# A minibinder on the loops and strands of an I36 peptidase inhibitor

The surface this binder covers is a patch of loops and strands on a family I36 peptidase inhibitor from Streptomyces aurantiacus. It mixes aromatic rings, charged side chains and glycines. The binder is a helical protein of 71 residues.

Target sequence: MAAALGAAAVATASAPAAADVSAKFWDTKCNFGRACVYKLHGPEGRNWWNIEHCGYTPLNDYFTHAKAHGNSFRVYYNDNPNQWDYVAAGTDRPIGQGGDRASGVTVYC

Starting binder sequence: FRRLRPGEPVDRDELRAALRRVRAGTASREVVAYLVDAANNMDSDDFERELDEAGVPVSALSALARRLGLI

Predicted starting complex, target first:
């Protein structure tokens, strides 16, 4: 059992679920450096879902538009890896078709 | 270049000077920090237009800012 001392990073069961929540947030705009998916309307004008992390972030909502105010990304639908929209960096465009549930994004940093 | 307070107006000549530093590969952490502040203090479409005019891809600036821990 020589490897037991190497597991120190796993010893805390307190890995914060809050860090995953802070990886994305509603705001009134797409902030610099973020991949964003948005609706035309939202509570208090907070209709932009900003995604902070590179790589995959799960979603479970419907969006009509996307803006890449940083890196390019893909929006995946219905948990289907073959159903997606690509959003090139520096673009703001319609996505989905209003009926497809966004199940995740992959941000290419 | 200095940090901007939230809502502080962005001087377009100063912004363009900072972008020239990025384009030339000579931008310090301080210049990139200024650009992050400027980006968040102006309309995002106007900022992206300034980037395009300077020949600075938004993804390149974003990657640089991320490597520096600024975003």
């Amino acid at each position: 059992m020589a490897a037991a001392l190497g597991a120190a990073a796993v010893a805390t069961a307190s890995a914060p679920a809050a860090a995953d929540v802070s990886a994305k947030f509603w705001d009134t705009k797409c902030n610099f450096g973020r991949a964003c998916v948005y609706k035309l309307h939202g509570p208090e004008g907070r209709n932009w879902w900003n995604i902070e992390h590179c790589g995959y972030t799960p979603l479970n909502d419907y969006f009509t538009h996307a803006k890449a105010h940083g890196n390019s990304f893909r929006v995946y639908y219905n948990d289907n890896p073959n159903q997606w929209d690509y959003v090139a960096a520096g673009t703001d465009r319609p996505i989905g078709q209003g009926g497809d549930r966004a199940s995740g994004v992959t941000v290419y940093c | 270049f200095r940090r901007l307070r939230p809502g502080e107006p962005v001087d377009r000549d100063e912004l363009r000077a900072a972008l020239r530093r990025v384009r030339a590969g000579t931008a310090s952490r301080e210049v990139v920090a200024y650009l992050v502040d400027a980006a968040n203090n102006m309309d995002s479409d106007d900022f992206e237009r300034e980037l395009d005019e300077a020949g600075v891809p938004v993804s390149a600036l974003s990657a640089l800012a991320r490597r520096l821990g600024l975003i």

Every structure and every statement about binding here comes from computation rather than experiment.

At the start, binder residues Val36, Ala39, Phe47, Leu61 and Ile71 gather around Phe32 in a target loop, while binder Asn40 hydrogen-bonds to that loop. Binder Asp45 and Glu48 form salt bridges with target Lys67, and binder helix 4 passes over target Gly70 and Ala89. Each round alters the parent, meaning the best design so far, and all changes are to the binder.

## Around target Phe32 and away from the interface

Round 1 pairs p.Ser44Asp with p.Leu61Phe. Benchmarked against the parent, the variant ranks far lower for predicted binding. In the parent, Ser44 in helix 3 rests on target His69, and Leu61 in helix 4 on target Phe32. The variant cannot be placed reliably, so an unwelcome charge and a crowded ring are both only possibilities.

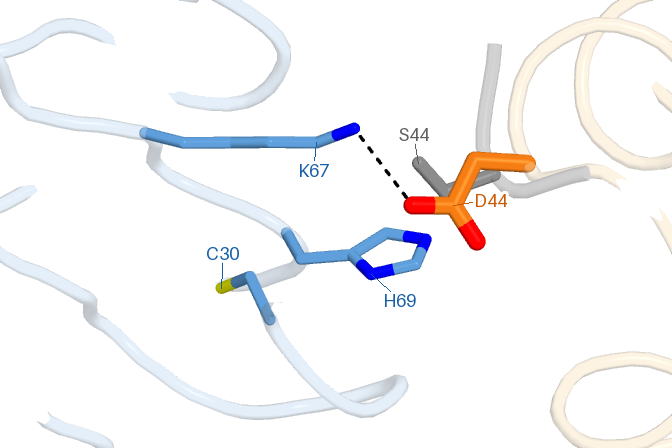
The p.Ser44Asp change near target Lys67 and His69, with the old side chain gray, the new one orange and target residues blue. Only one of the repeated predictions is pictured each time, with dashes for its possible hydrogen bonds; the text counts only contacts that most of the models share.

Round 2 combines p.Ser62Gly and p.Ile71Glu, and the variant is predicted to bind much less strongly. The parent's Ser62 touches target Gly70, and its terminal Ile71 touches target Phe32. No dependable complex emerges afterward. Glycine may loosen helix 4, or glutamate may sit poorly beside a nonpolar ring.

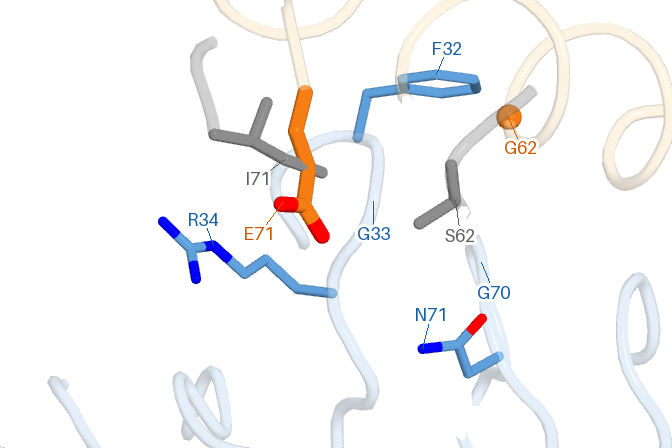
The p.Ile71Glu and p.Ser62Gly changes beside target Phe32, Arg34 and Gly70.

Round 3 makes p.Leu4Arg, and predicted affinity for the target increases. Neither side chain at this loop position keeps a steady contact with the target, and binder Asn40 loses its backbone hydrogen bond to target Lys29. The contacts do not explain the gain. Arg4 is carried forward.

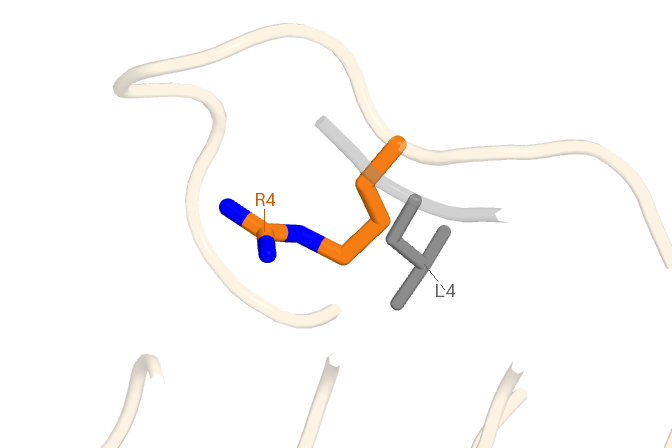
The p.Leu4Arg change, with no target residue near enough to draw.

## Helices 3 and 4 against target His69 and Gly70

Round 4 tries p.Val58Ala, and modelled engagement with the target fades sharply. Val58 in helix 4 nestles against target His69, Gly70 and Ala89, whereas the alanine variant has no trustworthy placement. Since this change stands alone, it suggests that the site needs more nonpolar bulk than a methyl group supplies.

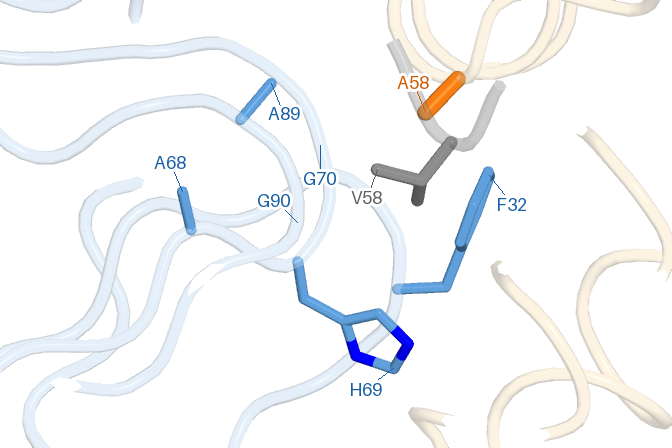
The p.Val58Ala change facing target His69, Gly70 and Ala89.

Round 5 brings p.Glu48Met, p.Ser59Asp and p.Arg66Met. Set against the parent, the variant ranks lower for predicted binding. Met48 still touches target Gly90 but gives up glutamate's salt bridge to target Lys67 and hydrogen bond to target His69. Asp59 sits more snugly than serine on target Asn71 and Ala89, while Met66 only grazes target Cys54, where arginine packs. Binder Asn40 and Ser44 gain hydrogen bonds, but these apparently do not offset the losses.

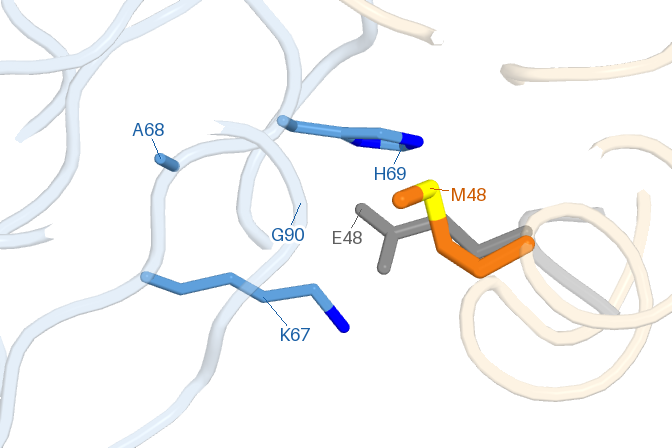
The p.Glu48Met change beside target Lys67, His69 and Gly90.

Round 6 joins p.Val58Ile with p.Leu61Val, and the variant is expected to bind less strongly. Ile58 keeps valine's contacts and also reaches target Phe32, which Val61 still touches as leucine does. No contact disappears to account for the decline, though the shorter Val61 may cover the ring less well.

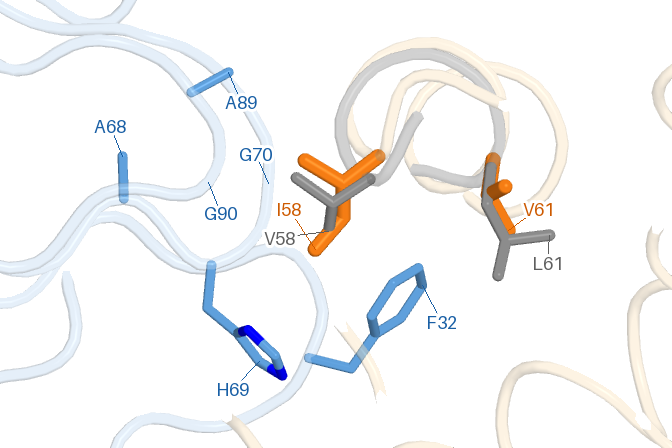
The p.Val58Ile and p.Leu61Val changes near target Phe32, His69 and Gly70.

Round 7 makes p.Asp45Glu, p.Phe47Val and p.Val58Leu. Predicted affinity is roughly maintained, and the parent stays. Binder position 45 loses its salt bridge to target Lys67, position 47 moves from target Phe32 to His69, and position 58 trades target Ala89 for Phe32. Binder Asn40 and Arg66 add hydrogen bonds to target Lys29 and Gly33. Gains and losses may cancel, so the individual changes need not be neutral.

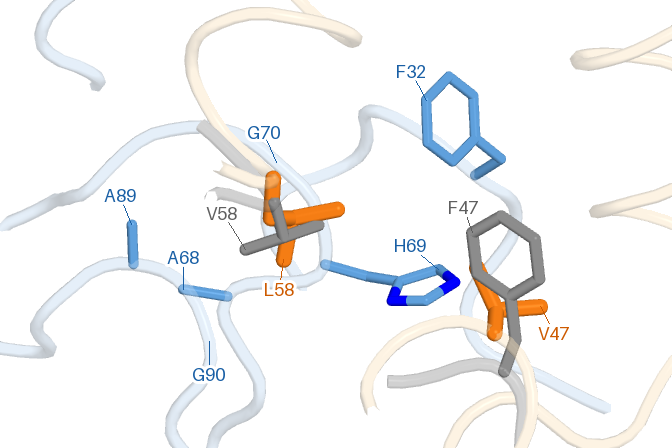
The p.Val58Leu and p.Phe47Val changes around target Phe32 and His69.

Round 8 pairs p.Leu51Phe with p.Leu61Ile, and predicted engagement falls steeply. The parent's Leu51, in helix 3, has no lasting target contact, while Leu61 lies against target Phe32. The variant's position on the target is uncertain. Phenylalanine might disturb the binder's own packing, or isoleucine, which branches closer to the backbone than leucine, might fit the ring badly.

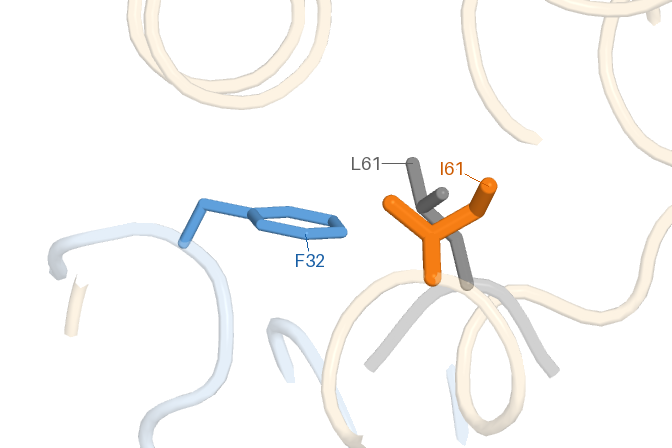
The p.Leu61Ile change next to target Phe32.

Round 9 combines p.Val58Ile, p.Ser59Thr and p.Ser62Ala. Compared with the parent, the variant ranks higher for predicted binding. Ile58 exchanges target Ala89 for Phe32 while keeping target His69 and Gly70. Thr59 settles onto target Asn71, which serine only brushes, and position 62 shifts from target Gly70 to Phe32.

Fuller nonpolar enclosure of the ring is a plausible reason, and alanine also suits a helix, but no single change can be credited. Ile58 appears in round 6 too, which casts suspicion on Val61 there. All three changes enter the parent.

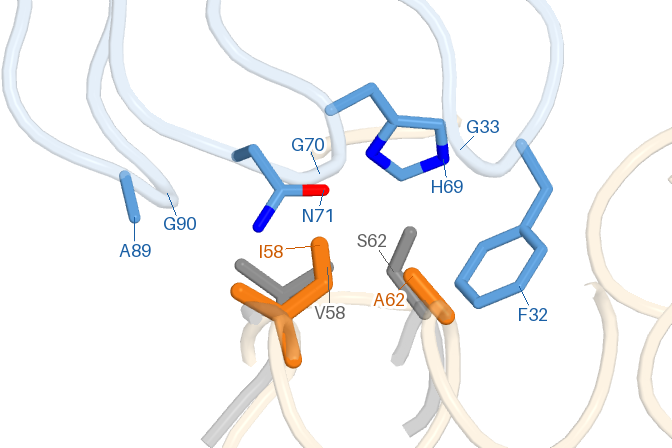
The p.Val58Ile and p.Ser62Ala changes near target Phe32, His69 and Gly70.

## The strands bearing target Lys67 and Asp92

Round 10 makes p.Asp46Glu and p.Glu48Trp in helix 3, and the variant is predicted to bind more strongly. Position 46 has no steady target contact before or after. Trp48 gives up glutamate's salt bridge and hydrogen bond, and instead spreads across target Lys67, His69, Gly90, Thr91 and Asp92. Target Lys67 also loses its salt bridge with binder Asp45 and gains a hydrogen bond with binder Ser44, while binder Asn40 regains its bond to target Lys29.

Exposed salt bridges compete with water and often contribute little, whereas a broad indole ring can bury considerable surface. That makes Trp48 the likelier contributor, although it is not tested alone. Both changes are kept.

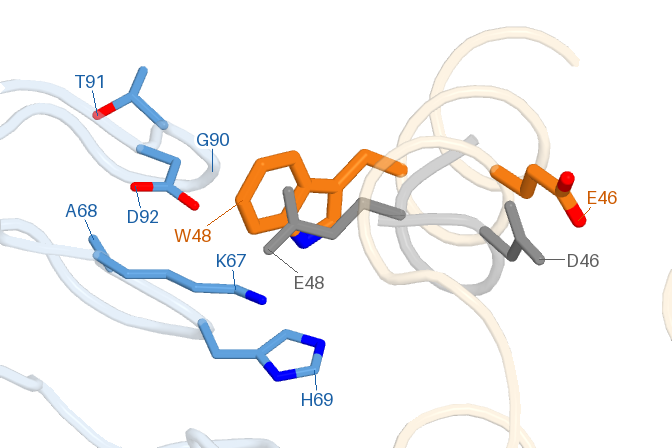
The p.Glu48Trp and p.Asp46Glu changes with target Lys67, His69, Gly90, Thr91 and Asp92.

## The target loop from Lys29 to Arg34

Round 11 tries p.Leu61Asn, and predicted affinity decreases greatly. Leu61 packs against target Phe32, but with asparagine no reliable complex forms in the model. The two side chains are broadly similar in shape, so the likely problem is a polar amide where the ring favors hydrocarbon.

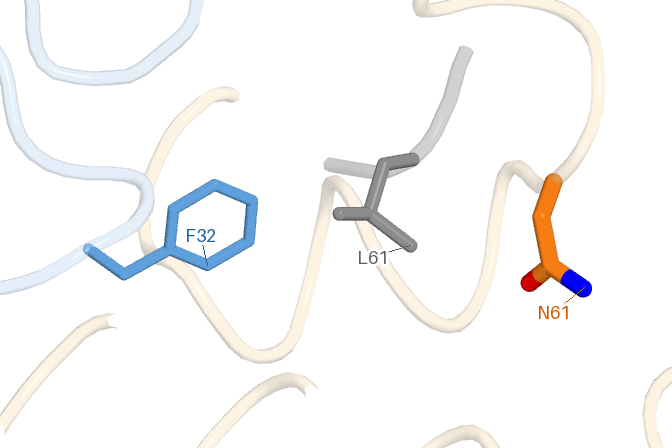
The p.Leu61Asn variant overlaid on the parent's pose, beside target Phe32.

Round 12 couples p.Asn40Thr with p.Leu61Ala, and computed engagement weakens sharply. Asn40 in helix 2 hydrogen-bonds to target Lys29 and the backbone of target Phe32, and leans on target Asn31. Thr40 merely skims target Lys29. Ala61 scarcely reaches the ring that leucine packs against, and binder Ala62 loses it too. Both polar and nonpolar contacts with this loop recede, and their effects cannot be separated.

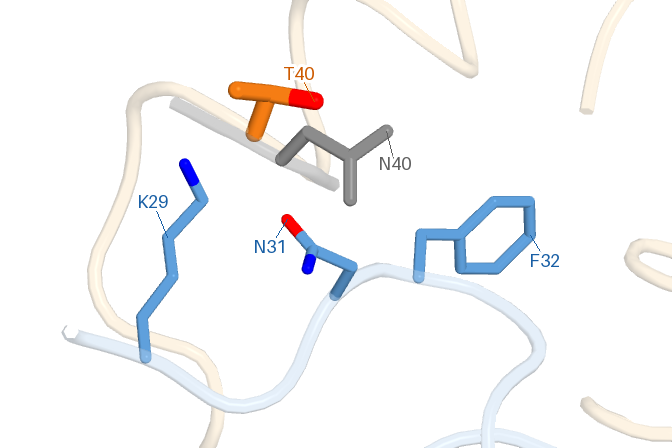
The p.Asn40Thr change beside target Lys29, Asn31 and Phe32.

Round 13 introduces p.Phe47Asp and p.Ala65Val. Benchmarked against the parent, the variant ranks far lower for predicted binding. Position 47 leaves target Phe32 to hydrogen-bond with target His69, and binder Val36 and Ala62 also lose the Phe32 ring. Position 65 hardly touches that ring with either side chain. The new hydrogen bond seems a poor exchange for so much packing. Round 7 removes Phe47 without a net penalty, so the added charge or the wider loss of contacts may be what matters.

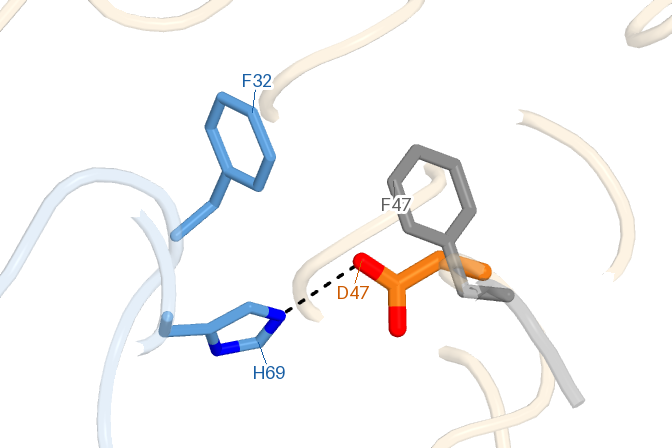
The p.Phe47Asp change near target Phe32 and His69.

Round 14 makes p.Leu61Lys, and the variant is expected to bind far less strongly. The parent's leucine contacts target Phe32, while the lysine variant cannot be positioned with confidence. Burying a charge against the ring is probably costly, in keeping with the result for asparagine.

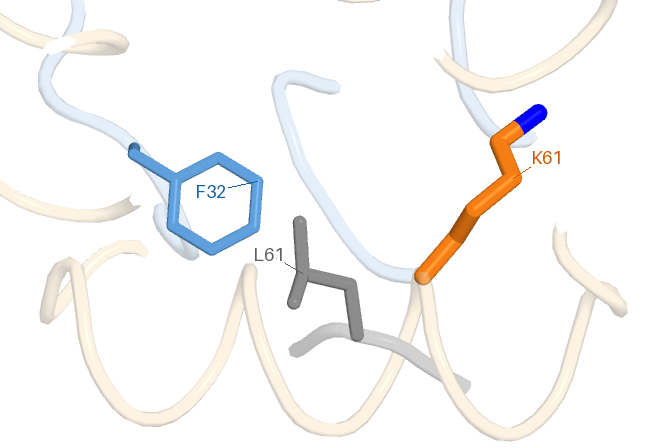
The p.Leu61Lys variant overlaid on the parent's pose, beside target Phe32.

## Helix 4 from target Gly90 to Gly33

Round 15 combines p.Ile58Thr, p.Ala62Arg and p.Arg66Leu, and modelled affinity decreases. Ile58 touches target Phe32, His69, Gly70, Ala89 and Gly90, of which the smaller, more polar threonine keeps only Gly70. Arg62 retains contact with target Phe32 and adds hydrogen bonds to the backbone of target Gly33 and Glu52. Leu66 loses arginine's bond to target Gly33 and finds no steady partner. The new arginine may stand in for the old one without repaying the packing lost at position 58.

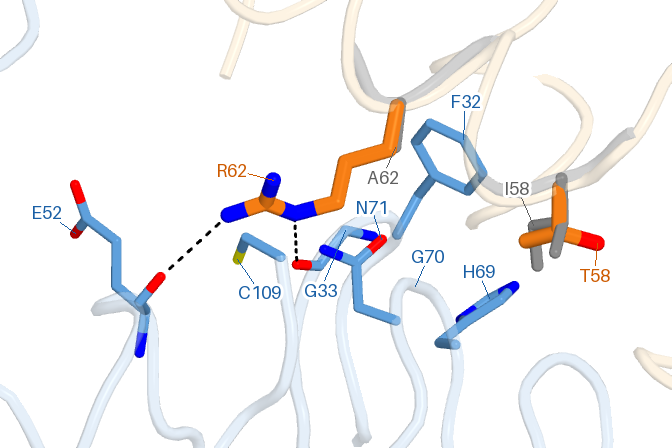
The p.Ile58Thr and p.Ala62Arg changes near target Phe32, Gly33, Glu52 and Gly70, with the parent overlaid on the variant's pose.

Round 16 brings p.Asn40Tyr, p.Ser44Gln and p.Ile58Met, and predicted engagement fades severely. The parent's Asn40 bonds to the target's Phe32 loop, Ser44 bonds to target Lys67, and Ile58 spans the surface from target Phe32 to Gly90. The variant yields no credible arrangement. Each replacement is longer than the original, and any of them might spoil the fit.

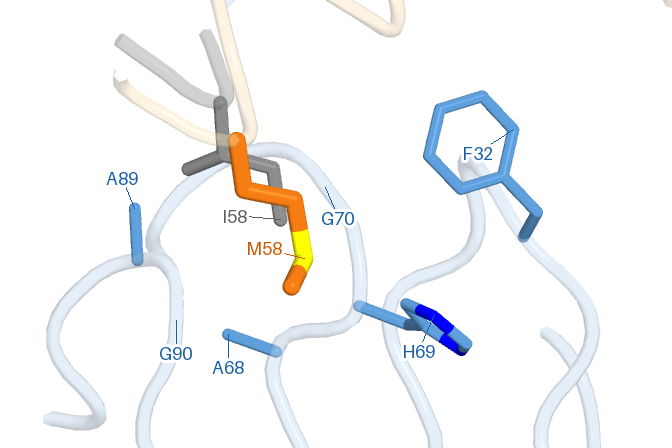
The p.Ile58Met change among target Phe32, His69, Gly70, Ala89 and Gly90.

Round 17 pairs p.Ile58Tyr with p.Arg66Met. Against the parent, the variant ranks much lower for predicted binding. It replaces both the extensively packed Ile58 and the arginine that bonds to target Gly33, and its own contacts cannot be established. Tyrosine may be too bulky for this site, although Met66 also appears in the unfavorable round 5 and may share responsibility.

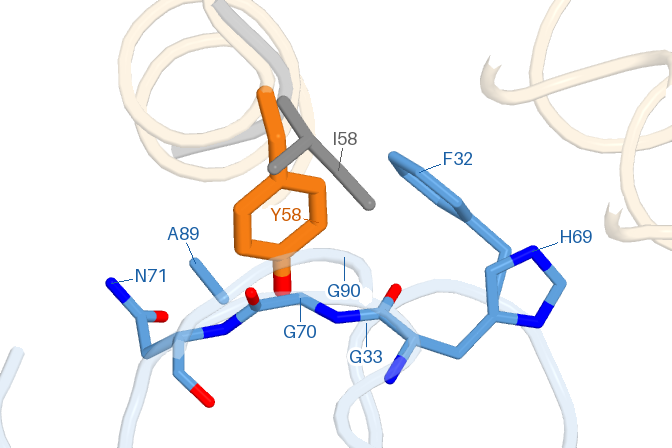
The p.Ile58Tyr change near target Phe32, His69 and Gly70, with the variant overlaid on the parent's pose.

## The interface as a whole

The best design is the one from round 10, which ranks far above the start for predicted binding. It carries p.Leu4Arg, p.Asp46Glu, p.Glu48Trp, p.Val58Ile, p.Ser59Thr and p.Ser62Ala.

Final binder sequence: FRRRRPGEPVDRDELRAALRRVRAGTASREVVAYLVDAANNMDSDEFWRELDEAGVPITALAALARRLGLI

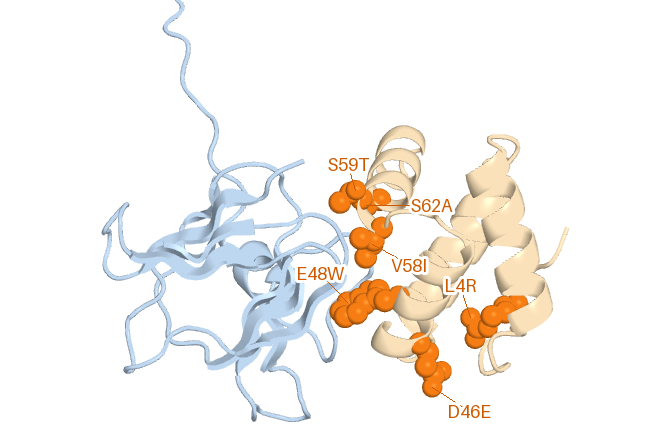
The whole final complex, with the target pale blue, the binder pale orange and side chains that differ from the start as orange spheres.

The predictions favor a binder that surrounds target Phe32 with nonpolar side chains, here Val36, Ala39, Phe47, Ile58, Leu61 and Ala62. Leucine at binder position 61 is the clearest preference, since every variant replacing it fares worse, though only asparagine and lysine are tested alone. Binder position 58 suits a medium-sized, branched hydrocarbon such as isoleucine. Alanine there appears too small, and threonine, methionine and tyrosine occur only in unfavorable combinations.

Beside this cluster, the predictions favor a broad aromatic side chain at binder position 48, covering the target strands even at the expense of salt bridges. Polar binder residues complete the interface, with Asn40 and Arg66 hydrogen-bonding to the target's Phe32 loop and Ser44 to target Lys67. Binder Arg4 is favored for reasons the contacts do not reveal. The predictions argue against charge at binder positions 47 and 61, against shrinking or greatly enlarging positions 58 and 61, and against gaining hydrogen bonds at the cost of packing around target Phe32.